Client: My target is the NinB protein, possibly just one domain of it, and my binder is an antibody Fv.

Target: MSKKEKPNIVVRKTPRGLQPVSGFDAEMLLAAPIGTEFNLVSLTRRSRPQLRTYWKALNEVVKATGKWPTSEKLHDALKRACGYVEIRYNLDGSSYIATDSISFEAMNHEEFCTYMDQAMAKLAEAVGYDPLAFLEAA

Starting design: VH: QVQLVQSGAEVKKPGASVKVSCKASGYTITSYATNWMRQAPGQGLEWMGWILKKYGVTKYADKFQGRVTFTLDTSISTAYMELSRLRSDDTAVYYCARRDKFPLYFRYWGQGTLVTVSS VL: DVVMTQSPLSLPVTLGQPASISCRSSQSLLLFSGSTNLHWYLQKPGQSPQLLIYKVSNRFSGVPDRFSGSGSGTDFTLKISRVEAEDVGVYYCMQVLESSITFGQGTKLEIK

Co-folded model of the target and the binder:
């Protein structure tokens, strides 16, 4: 079972059916192939705006610089650069680095903000501009 | 409006250091990468690196690594470039420039600072 | 590092005639997004550089439509359809592939 590192798509039940609650949610639904099936769960708490901002920043950087094939590849590179990795061992005693064991859903707000601060600094160093510059829309 | 105003011309001897200032107005200097370029007489533009204070990061072009230092004084909205162990081939006009938000280009440039290194 | 090579380095042009400046990179500037961060600047005599063209072919605000840019991959061209006296200066291409930046050597445009 893969760990969830991207924000949930949030929909609201309306008289017209299930509708995305934001432009981000609408974009994610539109990007899904026709026929894609989703599990629905009732929300018991608010979503994490900071996680949405993080993925938006990665998407914008990938579009602007083209240094990574996808935002998922950039995300993996950032986890490695920030030390958010696990050392695992083969039967012969050799080791390797894994990032797929990191659960962003399990992080509390302070833990995620710590990661995001480090990640944005590493990304800024790699690309030479503020990855959060899109937040300064006039 | 965005404006970058640099310090005046300087004459230095080989082995000395120079510190060029770049006063920013019309924006928050810590939130944008301040880039430094130079231009030797009759030569082209050469990128020296940048500083982005928001994240506490700097990048120096390999040619200048170990001789150049970028700093900011946020209280007066001023960036500095210090180049040490000066040589005659460091004679150039030095420019500061701010990277625009998007795309990745330099819209705003300082007026340039002539640094002359002569024995 | 990415090397940017401009030609010609000196370009005397008769007033009112077209001009063409070439810029070649040592490696492809094509990004995974399909775009290219290749920009053109003009430095008029005694002035700081000013932006003309960004991302290969987009004219910056206030730049006359006699300026156009084209190219892809490693080969890029700036064209001036009819040179005017105010176009005198040194033209630079600039690439931003990573956090580091490289300029071409410059092309000095003069009226002959």
């Amino acid at each position: 079972m893969s760990k969830k590192e991207k924000p949930n798509i949030v929909v609201r039940k309306t008289p017209r059916g299930l509708q995305p609650v934001s432009g981000f949610d609408a974009e994610m639904l539109l990007a899904a192939p026709i026929g894609t099936e989703f599990n629905l769960v009732s929300l018991t708490r608010r979503s994490r705006p900071q996680l949405r901002t993080y993925w938006k920043a990665l998407n914008e950087v990938v579009k602007a610089t083209g240094k990574w094939p996808t935002s998922e590849k950039l995300h993996d590179a950032l986890k490695r650069a920030c030390g958010y990795v696990e050392i695992r061992y083969n039967l012969d005693g050799s080791s390797y680095i894994a990032t797929d064991s990191i659960s962003f859903e399990a992080m509390n707000h302070e833990e995620f903000c710590t990661y995001m601060d480090q990640a944005m600094a590493k990304l800024a160093e790699a690309v030479g501009y503020d990855p959060l510059a899109f937040l300064e829309a006039a | 409006q965005v404006q970058l105003v640099q310090s005046g011309a300087e004459v230095k001897k080989p082995g000395a250091s120079v510190k060029v200032s770049c006063k920013a107005s019309g924006y928050t200097i810590t939130s944008y990468a301040t880039n430094w370029m130079r231009q030797a007489p009759g030569q082209g533009l050469e990128w020296m690196g940048w500083i982005l204070k928001k994240y506490g990061v700097t990048k120096y072009a390999d040619k200048f690594q170990g001789r150049v230092t970028f700093t900011l004084d946020t209280s007066i909205s001023t960036a500095y470039m210090e180049l040490s162990r000066l040589r005659s081939d460091d004679t150039a006009v030095y420019y500061c420039a701010r990277r625009d938000k998007f795309p990745l280009y330099f819209r705003y440039w300082g007026q340039g600072t002539l640094v002359t290194v002569s024995s | 590092d990415v090397v940017m090579t401009q030609s010609p380095l000196s370009l005397p042009v008769t007033l009112g005639q077209p001009a063409s400046i070439s810029c070649r990179s040592s490696q492809s500037l094509l990004l995974f997004s399909g775009s290219t961060n290749l920009h053109w600047y003009l430095q008029k005599p005694g002035q700081s550089p000013q932006l003309l063209i960004y991302k290969v072919s987009n004219r910056f605000s206030g730049v006359p439509d006699r300026f156009s840019g084209s190219g892809s991959g490693t080969d890029f061209t700036l064209k001036i359809s009819r040179v005017e006296a105010e176009d005198v200066g040194v033209y630079y291409c600039m690439q931003v592939l990573e956090s580091s930046i490289t300029f071409g050597q410059g092309t000095k445009l003069e009226i002959k």

What site does it cover?

Consultant: Two stretches of helix and loop, around A64 to P69 and M120 to E136. All structures and outcomes here are computational predictions, not experimental measurements. Binder residues carry H: or L: for the heavy or light chain, target residues have no prefix, and numbering is sequential along each chain.

H:Y55 lies against M120, A121, A124 and P131 and hydrogen-bonds to D130, which also forms a salt bridge with H:K54. H:L52, H:R99 and H:L104 gather around Y129, while L:L31 and L:F32 cover T65 to P69.

Client: Is the variant with H:K54N and L:S35D a poorer binder than the starting design?

Consultant: Yes, it is predicted to be poorer, so neither edit stays. Neutral asparagine cannot replace the salt bridge from H:K54 to D130, whereas L:S35 has no consistent contact to lose. The missing charge is a plausible cause, but the edits come together and the candidate cannot be placed reliably on the target.

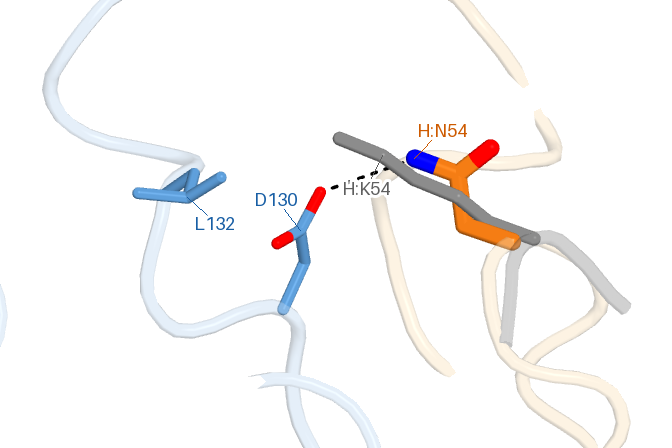
H:K54N beside target D130 and L132, with the old side chain gray, the new one orange and target residues blue. Only one of the repeated predictions is pictured each time, with dashes for its possible hydrogen bonds; a bond that most other predictions lack is treated as absent in the text.

Client: Would H:A33S bind more weakly than the starting design, or more strongly?

Consultant: More strongly, the predictions say, making it the best design so far. The alanine in the first heavy-chain loop only grazes G128. Serine adds a hydroxyl that hydrogen-bonds to the G128 backbone, which probably suits a spot where glycine leaves the main chain accessible.

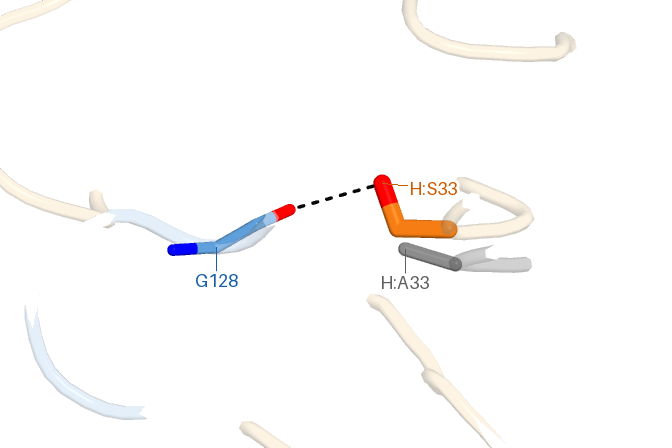
H:A33S beside target G128.

Client: How do H:K101R and L:N37F change binding?

Consultant: They are predicted to erode it severely, and both are dropped. In the best design so far, H:K101 rests against A133 and L:N37 hydrogen-bonds to the A64 backbone. Phenylalanine cannot make that bond, and arginine keeps the charge but adds bulk. With no trustworthy pose for the candidate, I cannot divide the blame.

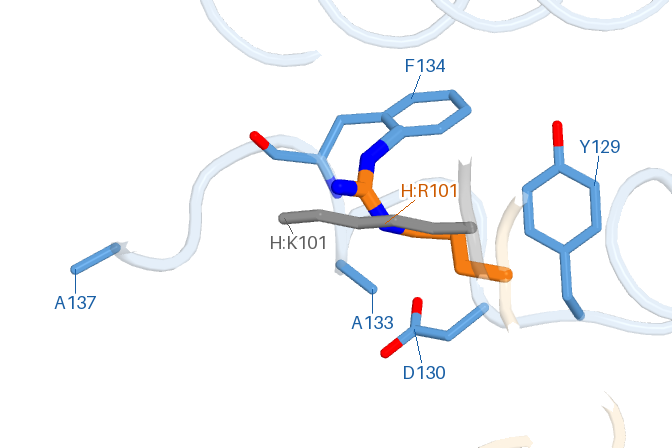
H:K101R with target Y129, D130, A133, F134 and A137.

Client: How do H:Y55L and L:L97I change affinity?

Consultant: They lower predicted affinity sharply, so neither is kept. Leucine lacks both the ring that H:Y55 spreads across the patch around A121 and P131 and the hydroxyl that bonds to D130. L:L97 merely brushes K67. I suspect the tyrosine's loss, though the new contacts are too uncertain to read.

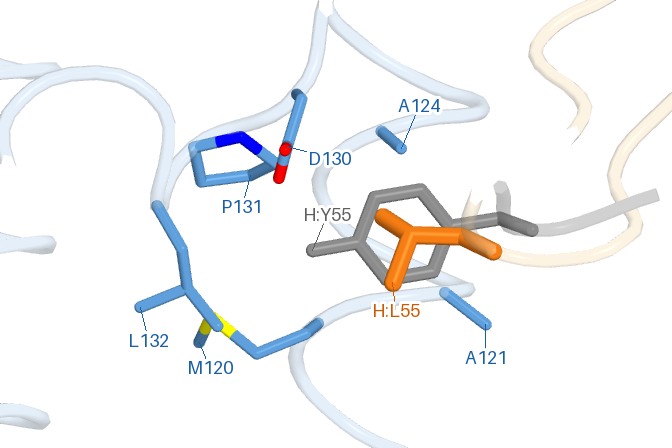
H:Y55L with target M120, A121, A124, D130 and P131.

Client: What is the binding consequence of H:Y32F with L:S33N?

Consultant: Improvement, as computed, and both carry forward. L:S33 hardly reaches G66, whereas the longer asparagine hydrogen-bonds to the K63 backbone. H:32 only skims E136 with either ring. Elsewhere, H:R99 and H:K101 gain hydrogen bonds to the backbone of G128 and E136, respectively. Better backbone pairing may explain the gain, but neither edit can take sole credit.

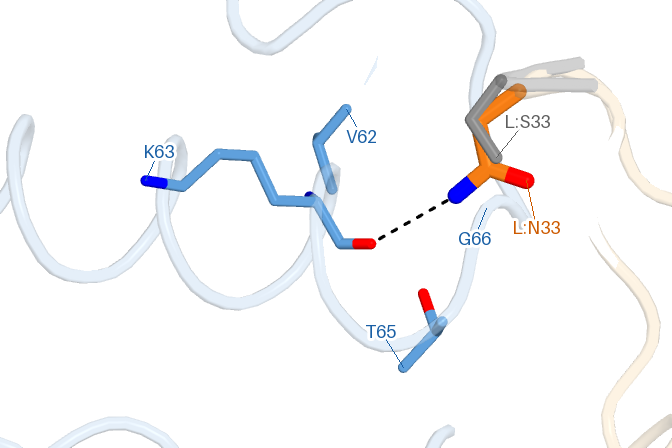
L:S33N with target V62, K63, T65 and G66.

Client: Is the candidate with H:S31W and H:Y55N a poorer binder than the best design so far?

Consultant: Yes, far poorer by prediction, and it is set aside. H:S31 hydrogen-bonds to E136, and tryptophan puts a large ring in place of that small hydroxyl. Asparagine at H:55 is polar but probably too short to cover the tyrosine's patch. Either could hurt, and no dependable pose emerges to show which.

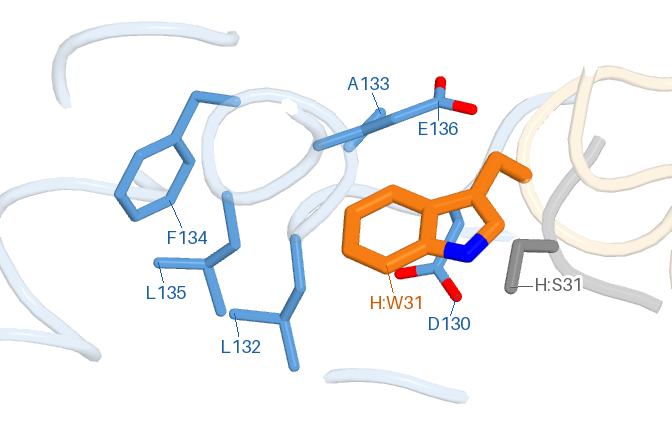
H:S31W with target D130 and L132 through E136.

Client: Would H:Y55L with L:F32V bind more weakly or more strongly?

Consultant: Much more weakly is the expectation, so the best design so far stands. L:F32 lies along K67, W68 and P69, with its backbone hydrogen-bonded to that of G66. This candidate removes an aromatic ring from each half of the site, and its placement is unresolved. The smaller side chains presumably cannot span the same surfaces.

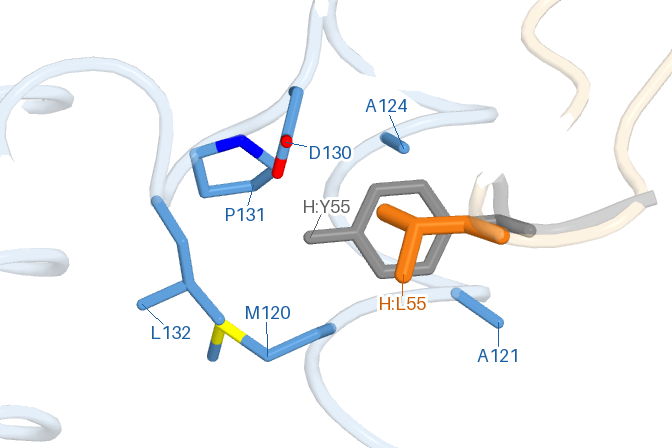
H:Y55L near target M120, A121, A124 and D130 through L132.

Client: Briefly, what do H:F102V and L:L31A do to binding?

Consultant: They boost modelled binding, and both are adopted. H:F102 sits against A64, which valine scarcely reaches. At L:31, alanine keeps the contact with G66 but gives up T65. Meanwhile H:F32 and H:K101 settle against E136, and H:R99 loses its bond to G128. Trimming may let the loops seat differently, but the contacts alone do not explain the gain.

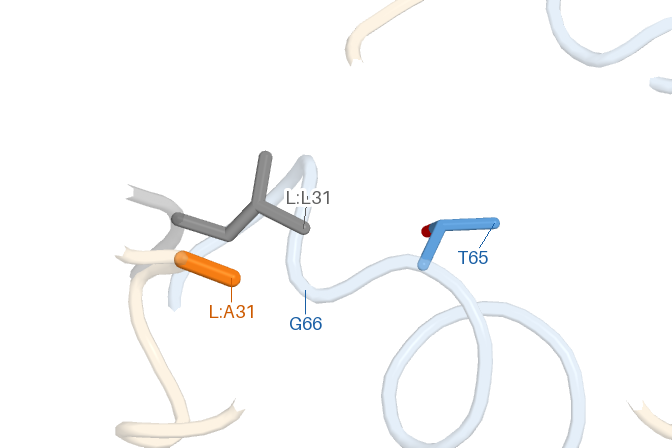
L:L31A beside target T65 and G66.

Client: How does H:V102L change affinity?

Consultant: It leaves predicted affinity about the same, so valine stays. Both side chains make only glancing contact with A64. Leucine's extra carbon finds no further surface, suggesting that this position contributes little directly.

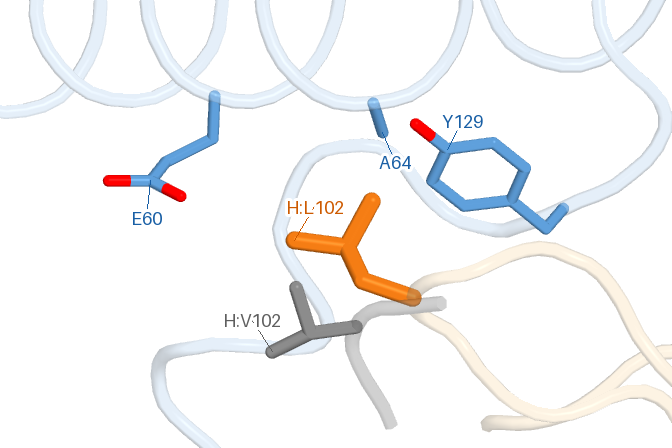
H:V102L with target E60, A64 and Y129.

Client: What verdict describes the effect of H:S33Q on binding?

Consultant: Decline, and a steep one in the predictions, so serine stays. Glutamine keeps the hydrogen bond to the G128 backbone and also presses against that residue. H:R99 regains its G128 bond and L:E98 forms a salt bridge with K67, while H:F32 loses its packing against E136. These contacts do not account for so large a drop. The space may simply be too tight for glutamine.

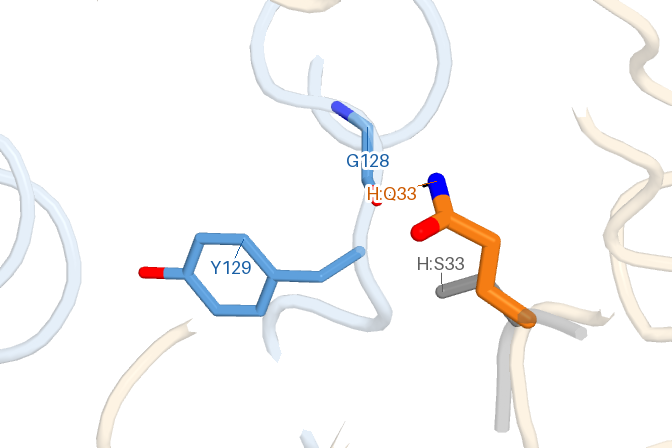
H:S33Q beside target G128 and Y129.

Client: Is the variant with H:Y27Q and L:S99V a poorer binder than the best design so far?

Consultant: Yes, it is modelled as poorer and is not kept. H:Y27 has a faint contact with A138, and glutamine makes no lasting one. At L:99, contact shifts from V127 with serine to A126 with valine. H:F32 and H:K101 both lose their packing against E136, which may be the cost, though either edit could be responsible.

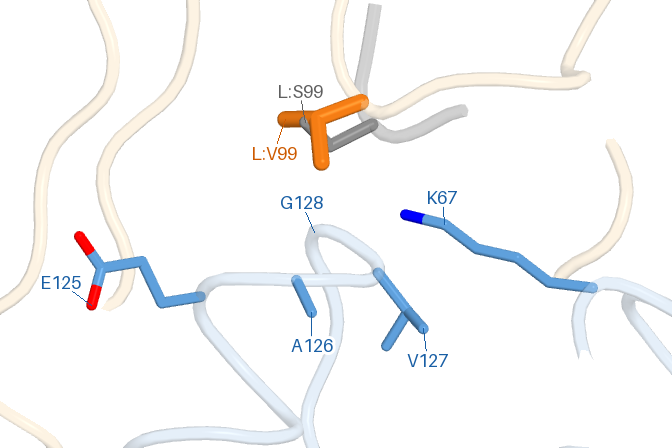
L:S99V with target K67 and E125 through G128.

Client: Would H:V57E make binding weaker or stronger?

Consultant: Far weaker, going by the predictions, so valine remains. H:V57 rests against E125, and glutamate would put one negative charge beside another. Repulsion is the natural inference, although the candidate has no reliable pose to confirm it.

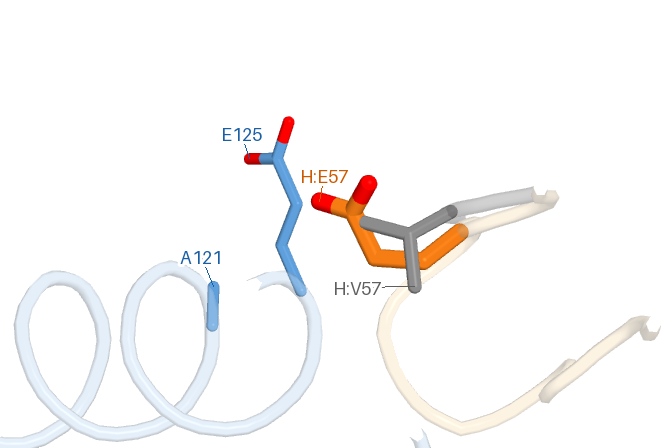
H:V57E beside target A121 and E125.

Client: In short, how do H:Y55K and L:N37R alter binding?

Consultant: They are expected to erode it badly, and neither carries forward. Lysine could in principle pair with D130, but it offers no flat ring for the neighboring nonpolar patch. Arginine may be too long to reproduce the bond from L:N37 to the A64 backbone. Both ideas are tentative, since the bound arrangement is uncertain.

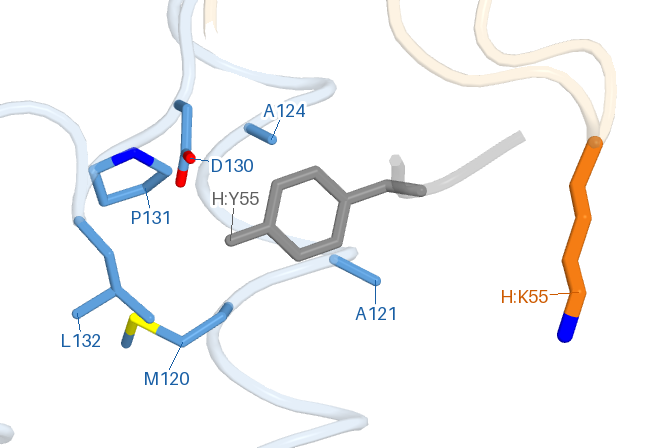
H:Y55K laid onto the earlier design's pose, with target M120, A121, A124, D130 and P131.

Client: What happens to affinity with H:S33V and H:K101F?

Consultant: Computed affinity falls, so both are discarded. Valine touches Y129 but cannot make serine's bond to G128. H:K101 runs along F134, E136 and A138 and bonds to the E136 backbone, whereas phenylalanine lies against Y129 and A133. H:F32 also loses its E136 packing, though H:R99 regains its G128 bond. The new nonpolar contacts apparently do not repay what is lost.

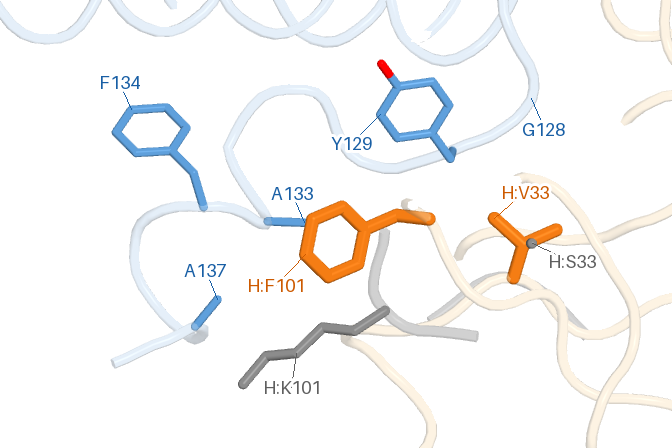
H:K101F and H:S33V, with the old binder laid onto the new pose, near target G128, Y129, A133, F134 and A137.

Client: What do H:R99Y and L:E98L mean for binding?

Consultant: Improvement is predicted, and both are kept. H:R99 by now only grazes V127, G128 and Y129, while tyrosine packs against Y129. L:E98 barely meets K67, while leucine lies against K67 and W68. H:R98 and L:S35 gain hydrogen bonds to the backbone of A138 and K63, respectively, and H:L52 loses contact with D130. Uncharged side chains plausibly suit these aromatic neighbors, but the two contributions cannot be separated.

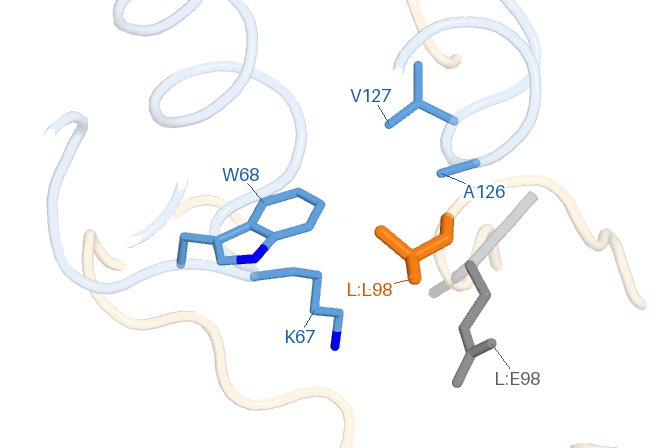
L:E98L with target K67, W68, A126 and V127.

Client: Which design is best overall?

Consultant: That candidate, which is predicted to bind far better than the start and has a confidently modelled interface. It carries H:Y32F, H:A33S, H:R99Y, H:F102V, L:L31A, L:S33N and L:E98L.

Final design: VH: QVQLVQSGAEVKKPGASVKVSCKASGYTITSFSTNWMRQAPGQGLEWMGWILKKYGVTKYADKFQGRVTFTLDTSISTAYMELSRLRSDDTAVYYCARYDKVPLYFRYWGQGTLVTVSS VL: DVVMTQSPLSLPVTLGQPASISCRSSQSLLAFNGSTNLHWYLQKPGQSPQLLIYKVSNRFSGVPDRFSGSGSGTDFTLKISRVEAEDVGVYYCMQVLLSSITFGQGTKLEIK

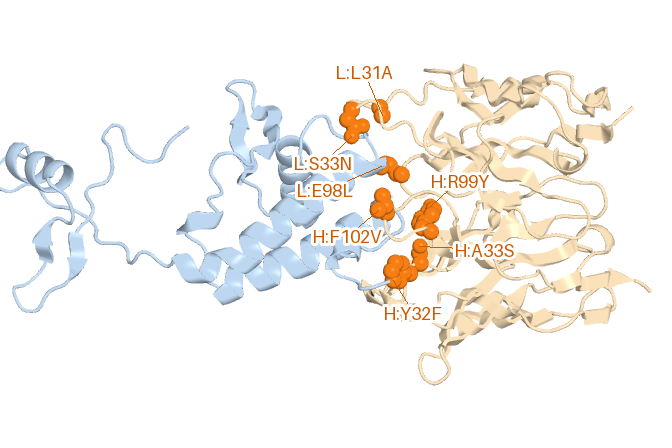
The whole final complex, with the target pale blue, the binder pale orange and side chains that differ from the start as orange spheres.

Client: So what does this target want from a binder?

Consultant: The predictions favor aromatic and nonpolar cover on both halves of the site. On one, H:Y55 spans the patch around A124 and P131, H:W50 and H:V57 meet E125, and H:L52, H:Y99, H:P103 and H:L104 surround Y129. On the other, L:F32 and L:L98 cover K67 and W68.

They also favor compact polar side chains that reach target backbone: H:S33 at G128, and L:N33, L:S35 and L:N37 along V62 to A64. Lysines appear to suit H:54, beside D130, and H:101, beside E136. Small side chains suffice at L:31 and H:102.

They argue most directly against glutamine at H:33 and glutamate at H:57. Replacing H:Y55 or L:N37 also looks risky: every such candidate is predicted to bind far worse, although each carries a second edit.